Designing a small helical binder for a bacterial DUF2249 protein

The target is a bacterial DUF2249 domain-containing protein, possibly just one domain of it. Its binding site spans two helices and nearby loops, where methionines, prolines and a phenylalanine form a nonpolar patch bordered by charged residues, most of them acidic.

Target sequence: MILDNRGLEPPQPMMRTLAALETLKDGETLTIINDRRPMFLYEQLDELGYSYETAERNDGSFQITITKG

The starting design is an 87-residue minibinder: SEAERIAEMLFDLVPPSDDAASLERQAAGLRPMIAKQLRRIRAARRPSRRALRILAILLLALPLALLYIRRVRRRGGGGRRGRQQQQ

Modelled complex:
Amino acid sequence: MILDNRGLEPPQPMMRTLAALETLKDGETLTIINDRRPMFLYEQLDELGYSYETAERNDGSFQITITKG
Amino acid sequence: SEAERIAEMLFDLVPPSDDAASLERQAAGLRPMIAKQLRRIRAARRPSRRALRILAILLLALPLALLYIRRVRRRGGGGRRGRQQQQ
Repeated sequence: MILDNRGLEPPQPMMRTLAALETLKDGETLTIINDRRPMFLYEQLDELGYSYETAERNDGSFQITITKG
Repeated sequence: SEAERIAEMLFDLVPPSDDAASLERQAAGLRPMIAKQLRRIRAARRPSRRALRILAILLLALPLALLYIRRVRRRGGGGRRGRQQQQ
């Protein structure tokens, strides 16, 4: 599942991401595209037990792949 | 450093802006997030240090947003008292 958060004002990227994660089943992934590294979201993911990997895209935005683990 | 990480997280919640309407929308969005985090902490018998830290950062973001809004509005005319009508 892919969620494009570019152009959204805070805290909408985080709210949308956390809501989508509520539907995620074990082993499934959520990929988000954000304008900035979401430092506060990382704290939330750590608290909730998710793993994630961040890659910078060619346009300078960030792609974060989140897995329930 | 811890202080730098906290500053980055606050920036993620309420980045500085010259748009008071945008800042007001951001502040309004923080309220339900705080309420949700409080409910999580109340439901947990032993909330983690991270859960408490998340709440603290959310609670700091509100006054920061209000400070940004006041600064933007001060540039608009030296305060709002003209409110009554500074004829």

All structures and binding effects here are computed rather than measured, so they may be mistaken.

At the start, the binder's first helix lays M9, D12 and L13 against the region around target M39 and F40. Its second helix runs past target E9, M14, M15 and E22, while its third meets target F40 and the acidic stretch from E43 to E47. Each mutant is made from the running best and compared with it.

The first mutant combines F11K and L13T in the first helix, and predicted binding is much weaker. Binder F11 lay against target R36 and binder L13 against target F40, but the mutant cannot be placed reliably. A small, polar threonine probably covers a phenyl ring less well than leucine, although this pair does not separate the two edits.

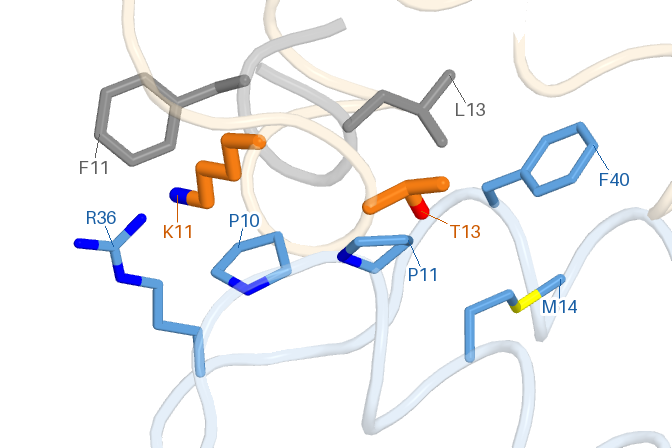
L13T and F11K near target P10, P11, M14, R36 and F40, with old side chains in gray, new ones in orange and target residues in blue. In every panel, a dashed line is a polar contact in that particular model; the text follows the consensus of the predictions, so the two can differ.

V14F and P15S, in the loop after the first helix, score far below the starting design. Binder V14 had no consistent partner, while P15 rested on target P10. No dependable complex emerges. Losing proline's rigidity and adding a bulky neighbor could each disturb this loop.

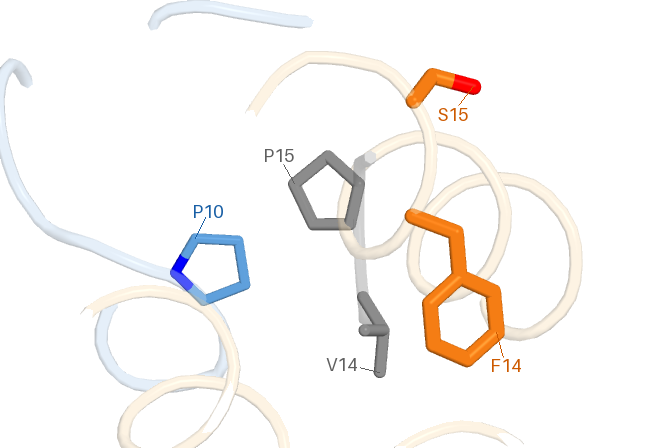
P15S and V14F near target P10, with the mutant overlaid on the earlier pose.

With Q37R alone, in the second helix, predicted affinity decreases sharply. The glutamine made no steady contact, and the mutant's placement is uncertain, so contacts do not explain the drop. Even an apparently idle position may not accept a longer, charged side chain.

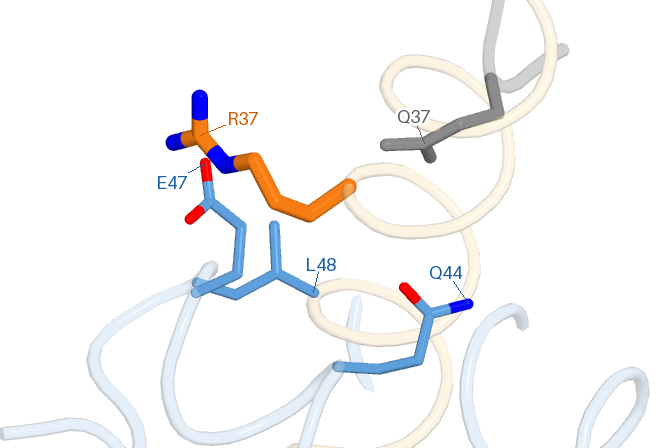
Q37R near target Q44, E47 and L48, overlaid on the earlier pose.

Pairing F11K with R80A, in the fourth helix, gives stronger predicted binding, and both edits enter the running best. Binder K11 lies against target R36 as the phenylalanine did, and position 80 has no regular contact before or after. Binder E8 gains a salt bridge to target R36, and binder D12 a hydrogen bond to the backbone of target L41, though binder R50 loses its bridge to target D46. Since lysine is acceptable here, L13T becomes the likelier cause of the first mutant's decline.

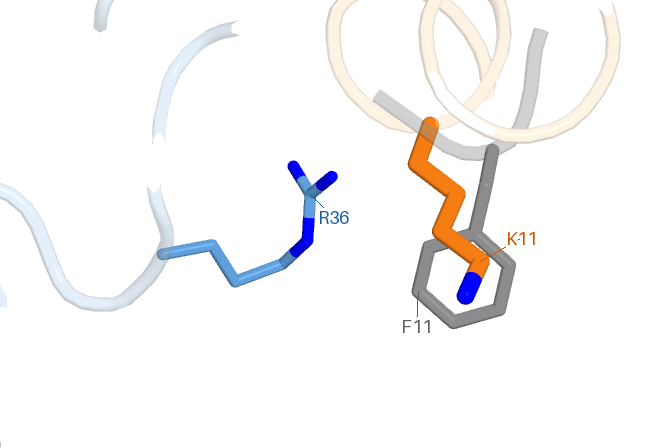
F11K beside target R36.

M9W, P15Y and R40W together score above the running best, and all three are kept. In the first helix, W9 covers the same target M39, F40 and E43 as methionine. In the loop, Y15 rests on target P10, whereas the proline had come to lie by target E9. In the second helix, R40 only grazed target L48, but W40 settles against it and hydrogen-bonds to target E47. Tryptophan's broad ring and NH group plausibly suit that mixed surface, but no edit can be credited alone.

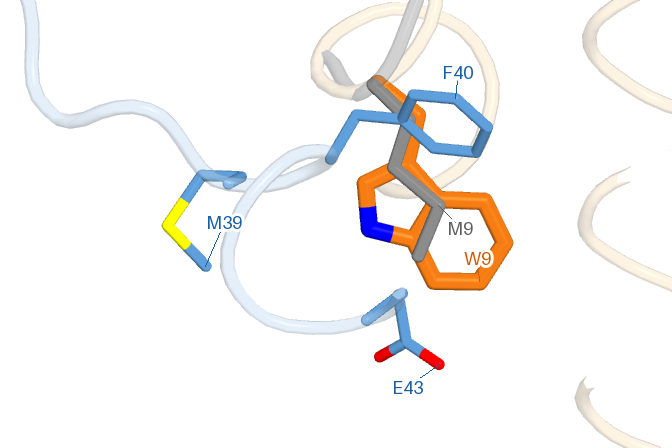
M9W beside target M39, F40 and E43.

The calculation strongly disfavors S48I, R50Y and A51N, around the start of the third helix. Binder S48 hydrogen-bonded to target E47, binder R50 formed a salt bridge with target E43, and binder A51 brushed target E47. The mutant has no trustworthy placement. Removing a small hydrogen-bond donor and a positive charge likely makes a poorer match for this acidic edge.

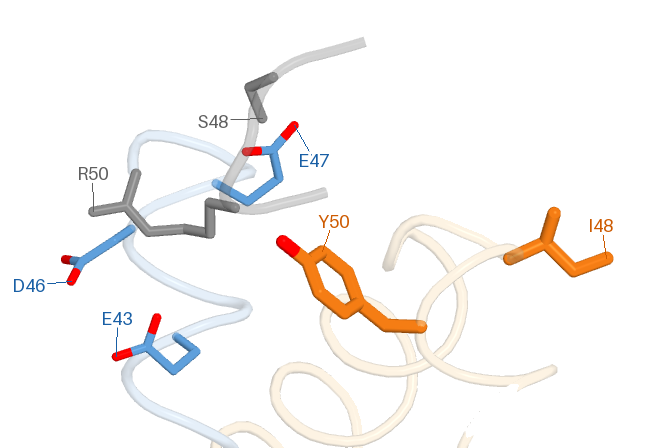
R50Y and S48I near target E43, D46 and E47, overlaid on the earlier pose.

Y15A in the loop, with S22Y and K36Y in the second helix, makes predicted binding much weaker. The old side chains provided contact with target P10, a hydrogen bond to target E9 and a salt bridge to target E22, respectively. The new complex is too uncertain to read, and any of these changes could contribute.

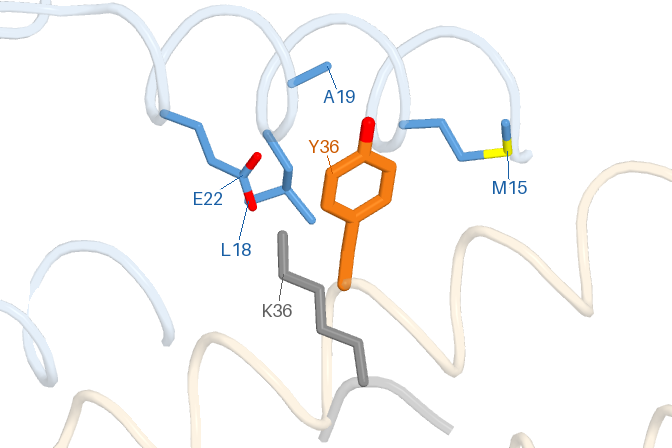
K36Y near target M15, L18, A19 and E22.

A mutant carrying L13F and M33F is far inferior by the score. Binder F13 keeps leucine's contact with target F40 and adds target M14. On the second helix, however, F33 reaches only target M15, where methionine also met P11 and M14. The salt bridge from binder K36 to target E22 disappears too. Two rigid rings may fit this patch less comfortably than the more adaptable chains they replace.

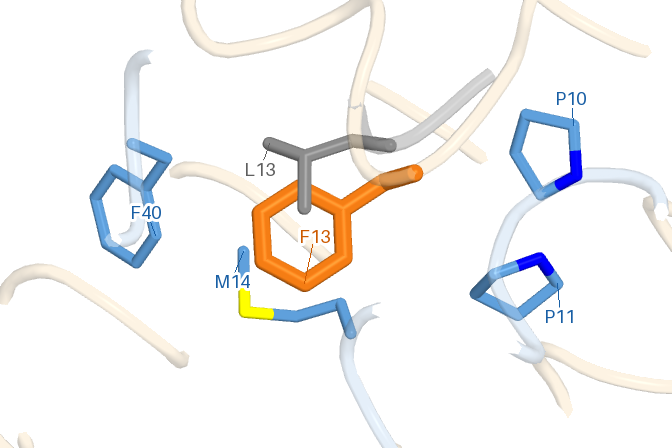
L13F among target P10, P11, M14 and F40.

Combining W9M with V14F greatly decreases predicted affinity. Binder M9 retains tryptophan's contacts with target M39, F40 and E43, and loop residue 14 only skims target P10 either way. The contacts offer no clear explanation. V14F has now appeared in two poorly scoring mutants, which casts suspicion on it without isolating it.

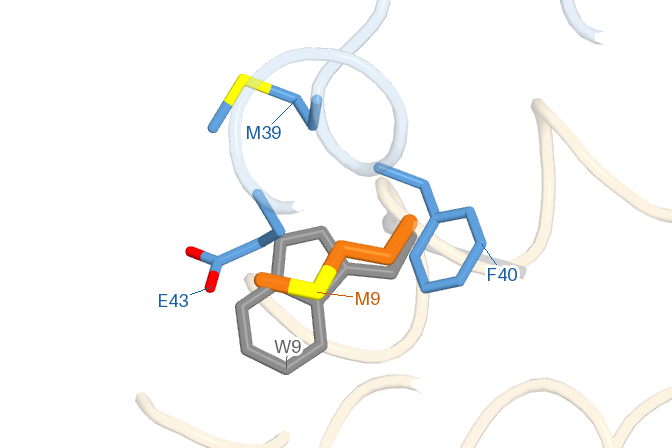
W9M against target M39, F40 and E43.

S22A and R50N, in the second and third helices, score far below the running best. Alanine cannot make serine's hydrogen bond to target E9. Asparagine, shorter than arginine and neutral, gives up the salt bridge to target E43 and hardly reaches that residue or E47. Both edits remove partners for target carboxylates, a plausible reason for the loss.

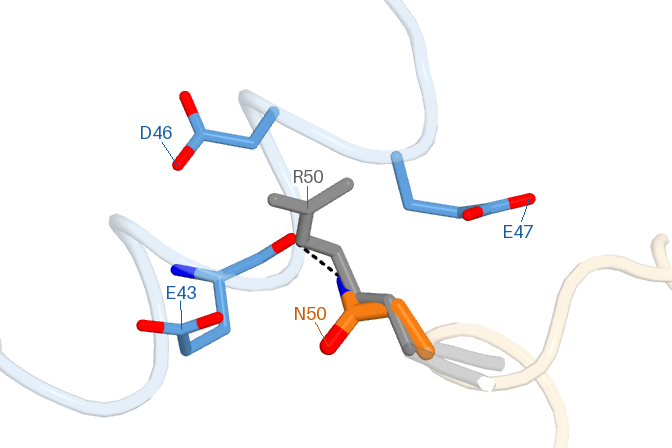
R50N facing target E43, D46 and E47.

With the single edit P32I, predicted affinity increases, and this mutant becomes the running best. Proline had no lasting contact from its place in the second helix, while isoleucine lies against target M15. The gain belongs to this edit, and it probably reflects the added nonpolar contact, a more regular helix without proline, or both.

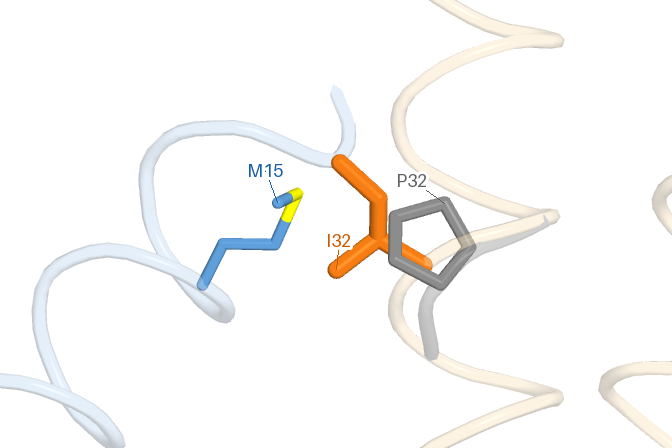
P32I beside target M15.

Predicted binding is much weaker for Y15S, Q37R and W40R together. In the running best, binder Y15 rests on target P10, binder Q37 now hydrogen-bonds to target Q44, and binder W40 lightly touches target L48. The mutant finds no convincing position. Q37R was costly alone and may be enough to explain this, though two aromatic side chains are also lost.

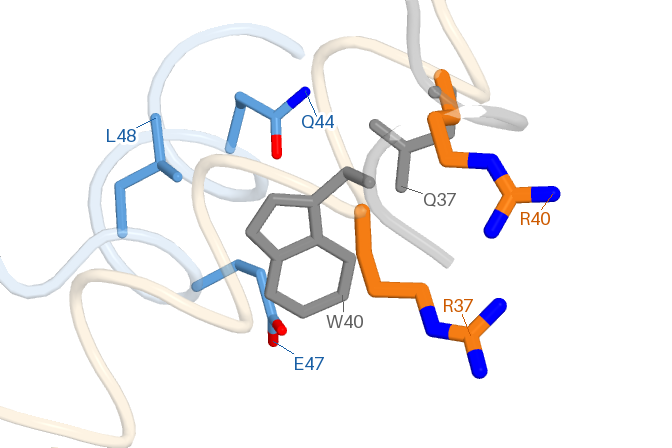
Q37R and W40R near target Q44, E47 and L48, overlaid on the earlier pose.

W9M with M33E is favored by the calculation, and both edits carry forward. Position 9 again keeps its partners. Binder E33 stays against target M14 and M15 but lacks methionine's contact with P11. Elsewhere, binder L13 gains target M14 and binder W40 regains its hydrogen bond to target E47, while binder K36 and Q37 lose their links to target E22 and Q44. Glutamate beside two methionines is surprising, and these mixed changes do not clearly explain the gain. The result does point further toward V14F as the trouble in the earlier W9M mutant.

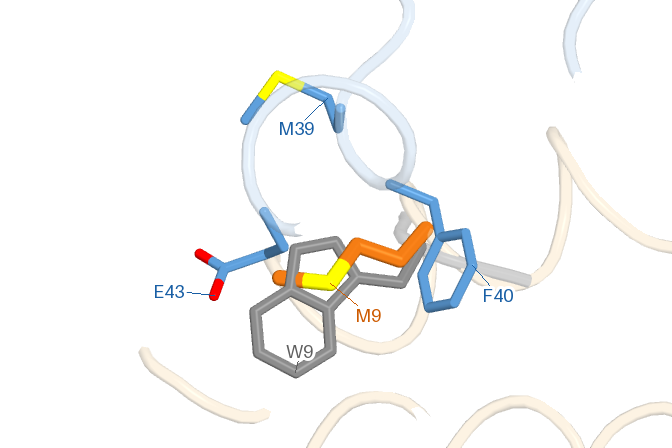
W9M with target M39, F40 and E43.

K11E and L38E, in the first and second helices, are far inferior by the score. Binder K11 lay along target R36, and L38 had no stable target contact. There is no reliable complex to inspect. Glutamate at 38 might disrupt the binder's own packing or be repelled by the target's acidic stretch.

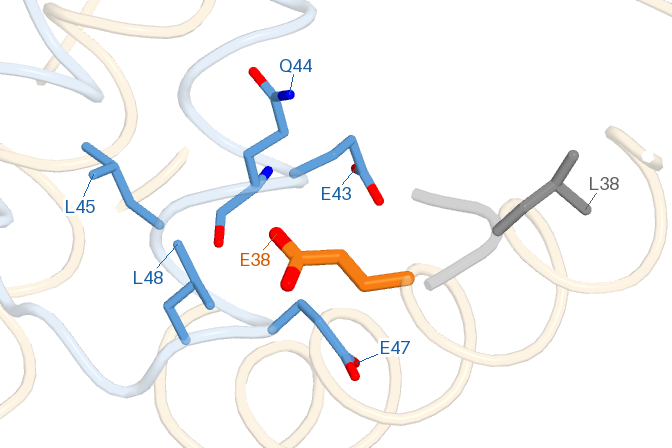
L38E near target E43, Q44, L45, E47 and L48, overlaid on the earlier pose.

For K11R with E33M, predicted affinity decreases steeply. Binder R11 still contacts target R36 but brings its positive charge close to that arginine's. Binder M33 keeps target M14 and M15 and recovers P11. Repulsion is a reasonable suspect, although undoing M33E may also matter.

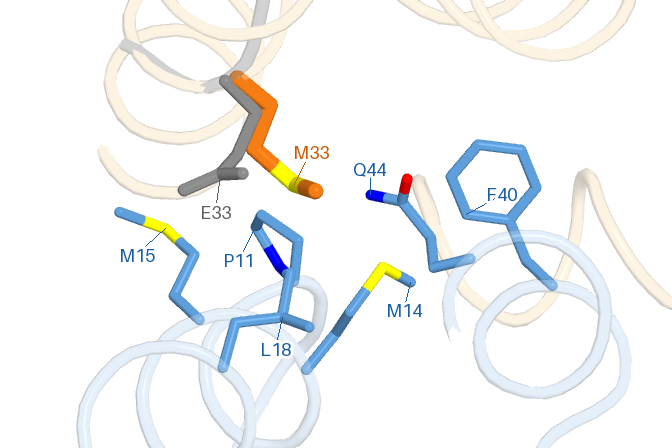
E33M among target P11, M14, M15, L18, F40 and Q44.

S22K and Q26K, a turn apart on the second helix, are strongly disfavored by the calculation. Binder Q26 lay against target E9 and P10, and K26 forms a salt bridge to the former and a hydrogen bond to the latter's backbone. But binder position 22 loses its hydrogen bond to target E9, and binder R25 its salt bridge. The whole binder shifts, and its I32 leaves target M15. The new bonds apparently come at the expense of a better arrangement.

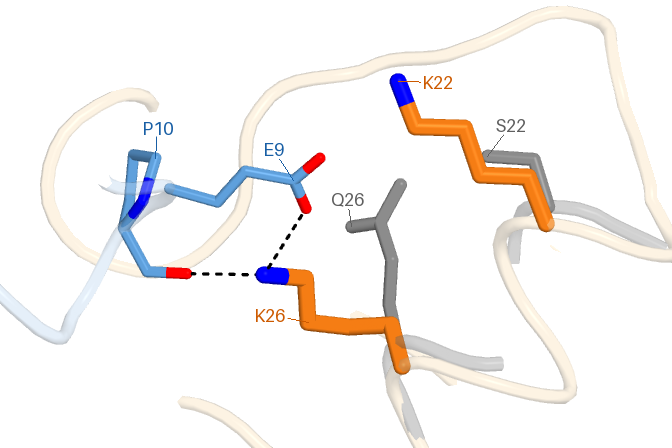
Q26K and S22K near target E9 and P10, with the old binder overlaid on the new pose.

The overall best is the design produced by W9M and M33E, and its predicted binding is much stronger than the starting design's. It carries F11K, P15Y, P32I, M33E, R40W and R80A, with position 9 back at methionine.

Final sequence: SEAERIAEMLKDLVYPSDDAASLERQAAGLRIEIAKQLRWIRAARRPSRRALRILAILLLALPLALLYIRRVRRRGGGGARGRQQQQ

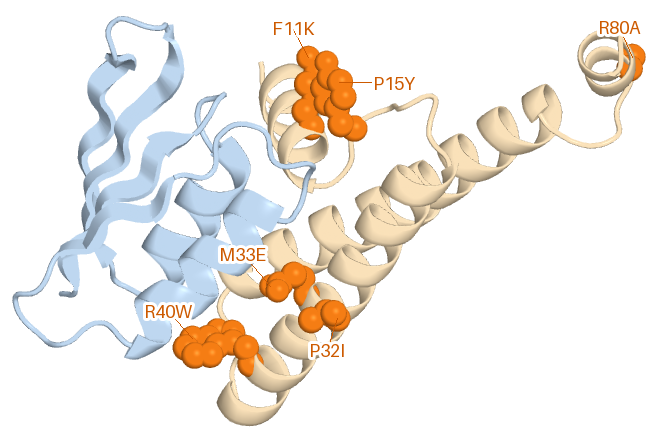
The final complex, with the target in pale blue, the binder in pale orange and side chains that differ from the start as orange spheres.

The predictions favor nonpolar coverage of target F40 by binder M9, L13, I54, I57 and L58, with binder D12 hydrogen-bonding to the target backbone there. Isoleucine at 32, against target M15, is the one improvement isolated by a single edit. Aromatics at binder positions 15 and 40, facing target P10 and L48, are favored in combination with other edits, as are K11 and E33.

Around that core, the predictions favor complementary polar groups: binder S22 and R25 for target E9, binder S48, R50 and R53 for target E43 and E47, and binder E8 and D12 for target R36. They argue most directly against arginine at binder position 37. Less certainly, because the edits came in groups, they disfavor threonine or phenylalanine at 13, phenylalanine at 14, arginine at 11, glutamate at 38, lysines at 22 and 26, and removing the partners of the target's acidic rim.